# Substitutions in a nanobody against peach ABP19b

The target is the cupin type-1 domain of auxin-binding protein ABP19b from Prunus persica.

Target sequence: SGLGIAGNTTNIFKAAVTPAFAAQFPGVNGLGISLARLDLGPGGVVPFHTHPGASEVLLVVQGTIIAGFVASDNTPYLKTLKKGDIIVFPQGLLHFQVNGGDTPAIAFPSFSSPSPGLQIVDFALFKNDLATELIAQTTLLDAPQIK

Starting nanobody, numbered sequentially: QVQLQESGGGLVQPGGSLRLSCAASGFTFSDSDMYWVRQAPEKGLEWVSTILSGGSRKYYKDSVKGRFTVSRDNAKNTLYLQMNSLKPEDAAQYYCAKPKDEEYGFFQVNPENLYRGQGTQVTVSS

The predicted pose of the binder on its target:
């Protein structure tokens, strides 16, 4: 149950998240912390998302990761991270990670909650039964972009 | 309990076609995103395709785009994979799958993180 084993990045995002949240590591329950491992294959991304339950500190230990968040005034904060570099993602703000190189990248995010949650923007808009008209009405997208 | 039963595999020549089916039960199929994953001998589990619960959003591994089509019939609780222009590198045991973790499942394509069936063998011989 450790985080020493690389995740399988042969997936849609070419990215693997191996969590040590309360569900996997009950010892963090009630302590206000948790940890995960992020593996990004070449071309890998964690798309725009938020953690509703936590702020996050990400430490890069291998490769190059381009990461950033968008503040509530829509100002982007972008950083290219190499081994030893860190970035903070404030709770609830939209952020992302992209493998900035052509070799595997590894990072270890820490969270200010044992259960940080996850909401990916594309899934929040398109992975549900919301009517196309309602999504078009509540975004700046038109129907062909939503379908 | 989640039950998935794949069928439709077989032996084809390169360039041939197969249509895989997966019968699902034990969960609300129409609410679940579904995956096709495959495993070749001595290799790890590999993601092939995803179809979201609504059926309109579909995603494919780059090497199968344009050749494979995923679809679902929510009234019949059935998932399909139409495989055209098959290549020797497509030979594998194919599994219909559902992620165990509803939040992080797209980042966890490992046997221990998926519900899947027994699989169906696809063999492509020249």

All structures and outcomes here come from computed models and comparisons between them, not from measurements.

## L52W

Is the L52W candidate predicted to bind more tightly or more loosely than the template, meaning the best design so far?

Prediction: Slightly more loosely. In CDR2, leucine rests against target K127, and tryptophan also reaches target F123 and F126. However, binder D33 stops packing against that lysine, and the framework loses a hydrogen bond and a salt bridge. The bulky ring may shift how the nanobody sits.

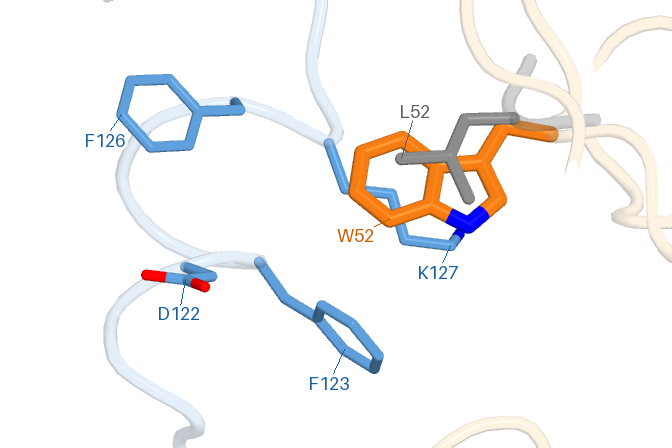
L52W beside target F123, F126 and K127, with the old side chain gray, the new one orange and target residues blue. Each close-up shows one of several predicted models, with close polar atoms joined by dashes; the text follows the consensus of the predictions, so the two can differ.

## F106R

In which direction does F106R push modelled binding?

Prediction: Sharply downward. This CDR3 phenylalanine lies against target I12, F13, F123 and K127, whereas the arginine candidate cannot be placed reliably. A positive charge probably suits neither the hydrophobic patch nor the nearby lysine.

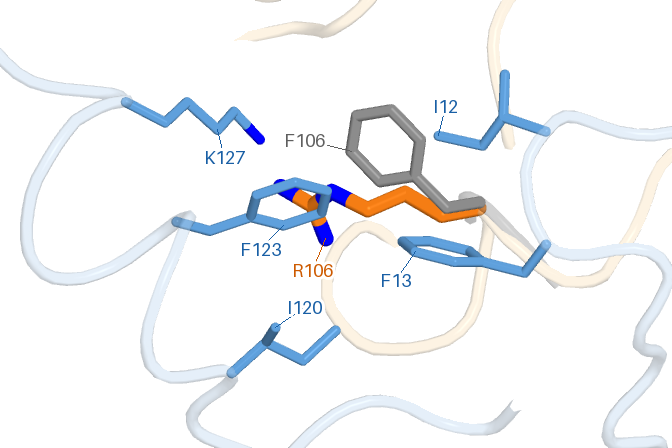
F106R among target I12, F13, F123 and K127.

## Q108N

Which is expected to bind more strongly, Q108N or the template?

Prediction: The template. Both amides only graze target V17 and P19, so direct contacts do not explain the drop. Contacts shift nearby, with binder F106 leaving target K127 and binder V109 trading its backbone hydrogen bond to target N8 for packing.

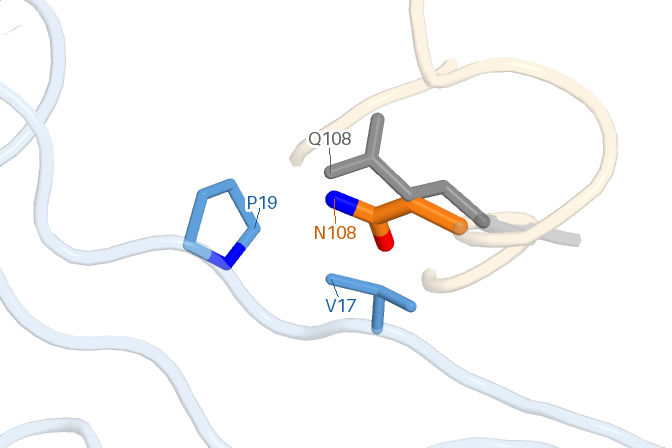
Q108N near target V17 and P19.

## Y104N

Does Y104N outperform the template in predicted binding?

Prediction: No, it falls far short. The CDR3 tyrosine fits against target V17, F21, G117 and L118, and hydrogen-bonds to target H51 and the G117 backbone. With asparagine, no dependable binding arrangement emerges, probably because a small polar group cannot replace the ring's broad surface.

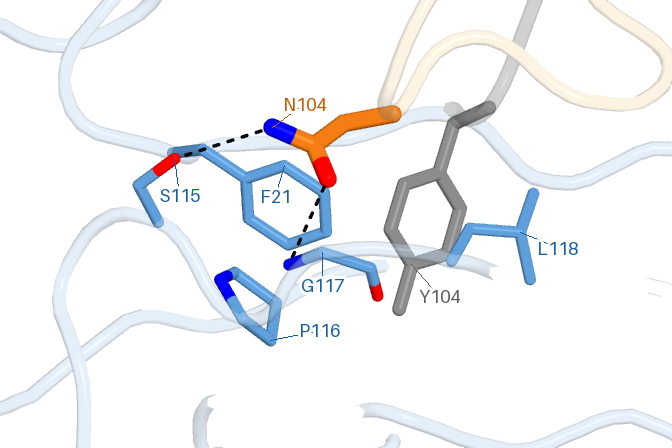
Y104N near target F21, G117 and L118, with the template overlaid on the candidate's pose.

## L52Q + F106Y + F107I

Is L52Q + F106Y + F107I an upgrade for computed binding?

Prediction: No, it is a large downgrade. In the template, binder F107 nestles among target F13, A15, A16, V17, V46, P47, L118 and I120. The candidate removes that ring and adds polarity at binder positions 52 and 106. Its placement is uncertain, and no single substitution can be blamed.

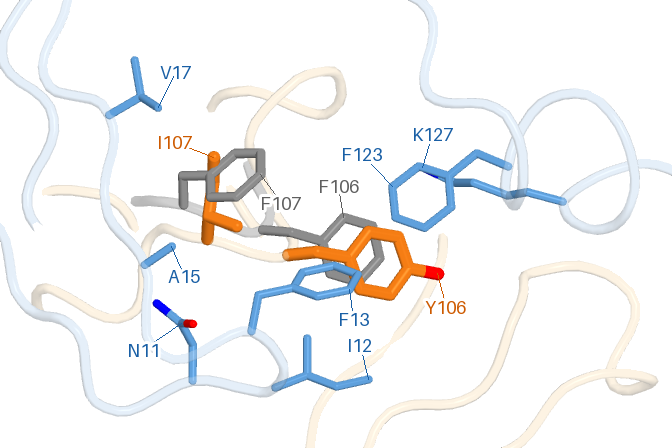
F107I and F106Y with target I12, F13, V17 and F123.

## E103L

Is E103L modelled as a tighter or a looser binder than the template?

Prediction: Neither. Glutamate and leucine both merely brush target G117 and L118, which may be why exchanging charge for a hydrophobic group matters little.

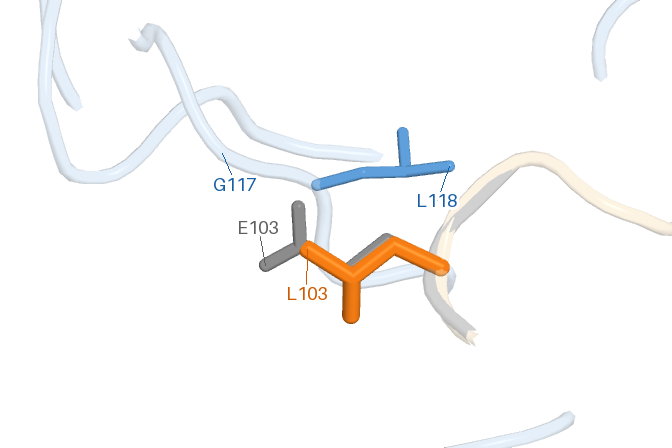
E103L next to target G117 and L118.

## S30Y + D31N + L52M

Which way does S30Y + D31N + L52M move predicted binding?

Prediction: It stays about level. Binder positions 30 and 31, in CDR1, make no lasting contact before or after. Methionine keeps target K127 and adds F123, while binder L45 and W47 lose their backbone hydrogen bonds with target T10.

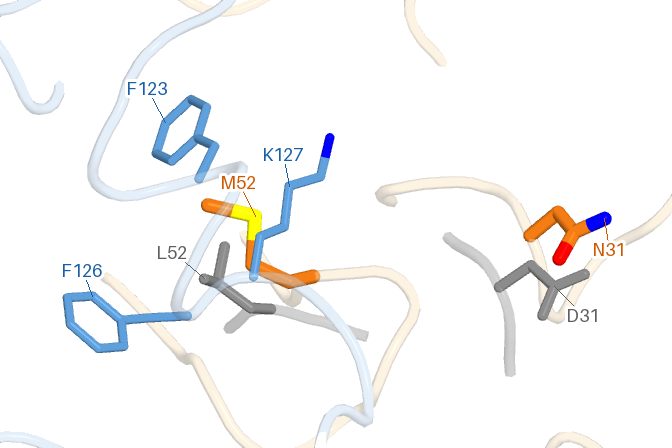
L52M and D31N, shown with target F123, F126 and K127.

## D33Q + R57L + V109S

How does D33Q + R57L + V109S rank against the template in expected binding?

Prediction: The template is stronger. Glutamine gives up binder D33's salt bridge to target K127. Leucine still meets target F126 but lacks arginine's hydrogen bond to the target I146 backbone. Serine gains a hydrogen bond to target N11 and loses the backbone bond to N8. The losses plausibly outweigh the gains, though their shares cannot be separated.

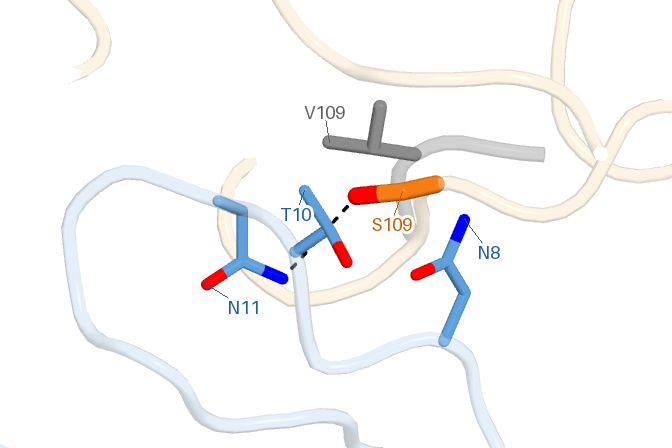
V109S beside target N8, T10 and N11.

## Y59S + Q108Y + V109I

Is it fair to say that Y59S + Q108Y + V109I beats the template in modelled binding?

Prediction: No, they are on par. Serine maintains contact with target I12, the new tyrosine leans on target T18 and P19, and isoleucine keeps the backbone bond to target N8. Lost framework hydrogen bonds to target N8 and T10 may offset the added packing. The starting design remains the template.

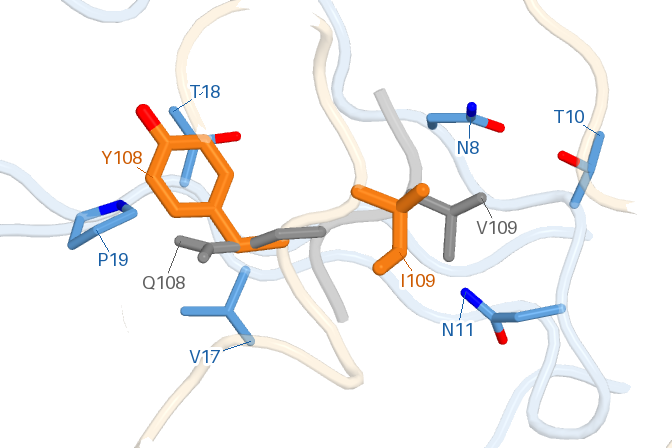
Q108Y and V109I with target N8, N11, T18 and P19.

## Y104W

Does Y104W count as an upgrade for predicted binding?

Prediction: Yes, a slight one, and it becomes the template. Tryptophan preserves the packing on target V17, F21, G117 and L118 and extends it to H51, while giving up tyrosine's hydrogen bonds. Aromatic surface appears to matter more here than the hydroxyl.

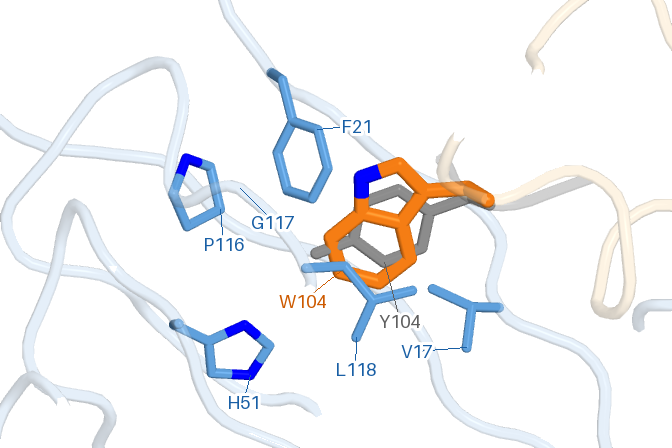
Y104W among target V17, F21, H51 and L118.

## L52S + W104Y + F106G

Is L52S + W104Y + F106G expected to bind more tightly or more loosely than the template?

Prediction: Far more loosely. Tyrosine recovers its earlier contacts, but serine lets go of target K127, and glycine forfeits phenylalanine's packing on target I12, F13 and F123. Leaving that hydrophobic patch uncovered is a likely cost, although glycine is not tested alone.

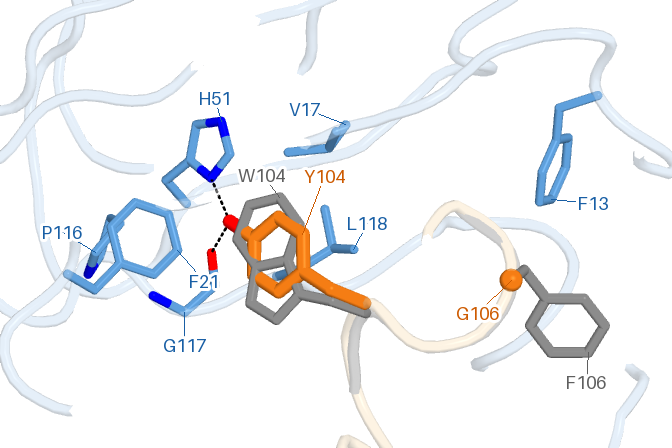
W104Y and F106G with target F13, V17, F21 and H51.

## L52S + R57T + W104Y

Where does L52S + R57T + W104Y take computed binding?

Prediction: Probably downward. Serine still touches target K127, and threonine hydrogen-bonds to the backbone of target F126 where arginine reaches I146. Returning to tyrosine undoes a slight gain, but the effects of the other substitutions are unresolved.

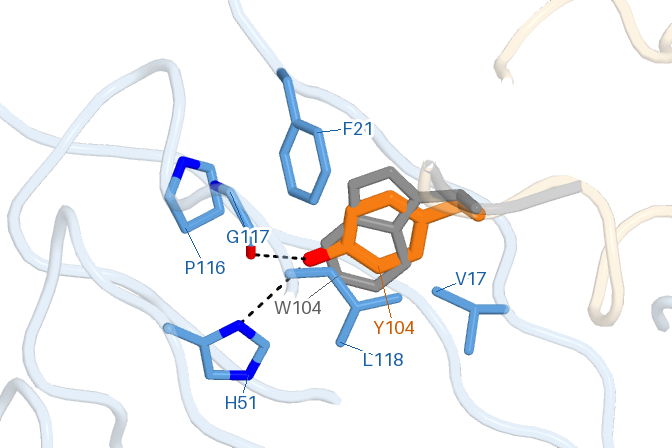
W104Y beside target V17, F21, H51 and L118.

## K58R + F106P + V109I

Which has the stronger predicted binding, K58R + F106P + V109I or the template?

Prediction: The candidate, slightly, so all three substitutions carry forward. Binder position 58 has no steady contact either way, and isoleucine mirrors valine's contacts with target N8 and N11. Proline loses target I12 but still covers F13 and F123, suggesting that a compact nonpolar ring can serve here. The contacts do not reveal the source of the gain.

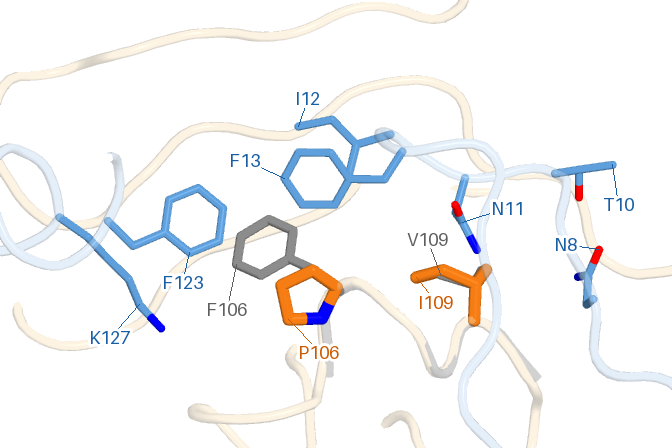
F106P and V109I with target N8, N11, F13 and F123.

## L52S + S56K + N110D

Is L52S + S56K + N110D modelled to outperform the template?

Prediction: Yes, and it takes over as the template. Lysine hydrogen-bonds to the backbone of target L130, where binder S56 has no steady partner. Aspartate turns a glancing contact with target N8 into a hydrogen bond to its backbone. Binder S52 keeps target K127 but loses F123. The new polar links may help, though the credit belongs to the whole set.

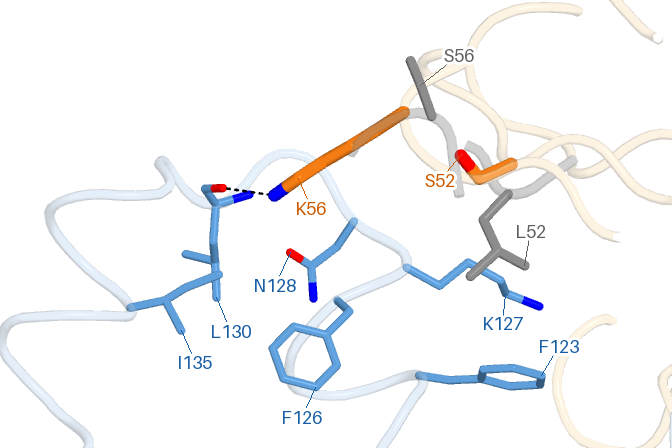
L52S and S56K near target F123, K127 and L130.

## D33E + R57E + W104K

Would D33E + R57E + W104K upgrade expected binding?

Prediction: No, it is a steep downgrade. The template uses these positions for the salt bridge to target K127, the bond to target I146 and the packing around target F21. The candidate has no trustworthy pose. Reversing a charge, lengthening an acid and putting lysine on a largely nonpolar surface could each contribute.

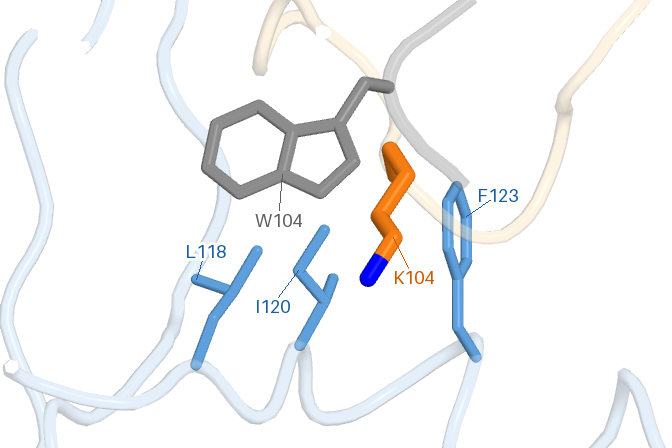
W104K with target L118, I120 and F123, the template superimposed on the candidate's pose.

## K56S + R57A + F107L

Does K56S + R57A + F107L tighten or loosen predicted binding?

Prediction: It loosens it greatly. Leucine keeps the backbone pairing with target V17 but loses phenylalanine's reach to target A16, V46, P47, L118 and I120, probably underfilling the pocket. Alanine drops target F126 and I146, and serine bonds to the backbone of target N128 instead of L130. Any of these may share in the decline.

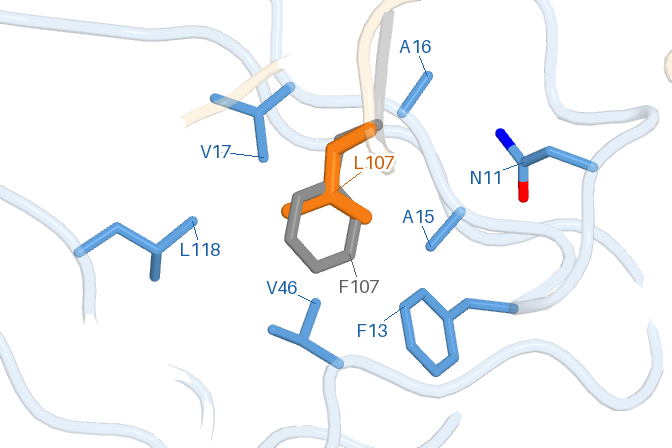
F107L among target F13, A15, V17, V46 and L118.

## What this target wants from a binder

The best design carries L52S + S56K + K58R + Y104W + F106P + V109I + N110D. It is predicted to bind far better than the start, with moderate confidence in the modelled interface.

Final sequence: QVQLQESGGGLVQPGGSLRLSCAASGFTFSDSDMYWVRQAPEKGLEWVSTISSGGKRRYYKDSVKGRFTVSRDNAKNTLYLQMNSLKPEDAAQYYCAKPKDEEWGPFQIDPENLYRGQGTQVTVSS

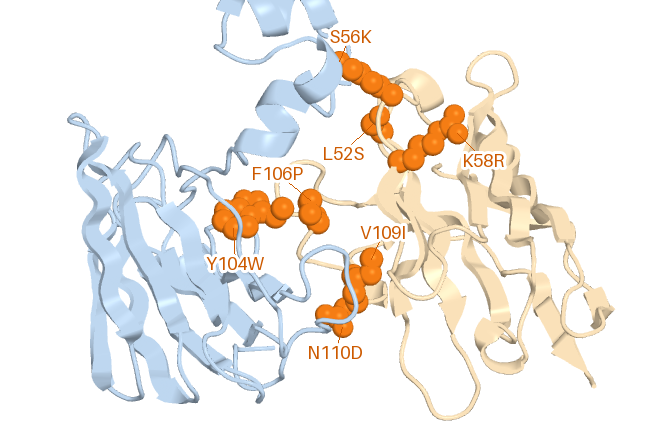
The final complex, with the target pale blue, the binder pale orange and side chains that differ from the start as orange spheres.

The predictions favor a hydrophobic CDR3 core. That means a large aromatic at binder position 104, preferably tryptophan, against target F21 and H51, and binder F107 in the pocket lined by target V17, V46 and I120. Binder position 106 accepts phenylalanine or proline over target F13 and F123.

Around this core, they favor binder D33 paired with target K127, and binder K56, R57 and D110 bonding to the target backbone, although that evidence comes from combined substitutions. Framework L45 and W47, with valine or isoleucine at binder position 109, hold the target loop from N8 to I12.

The models argue against asparagine at binder positions 104 and 108, arginine at 106 and, mildly, tryptophan at 52. Combinations that put lysine at binder position 104, glycine at 106 or an aliphatic side chain at 107 are also predicted to bind far more weakly.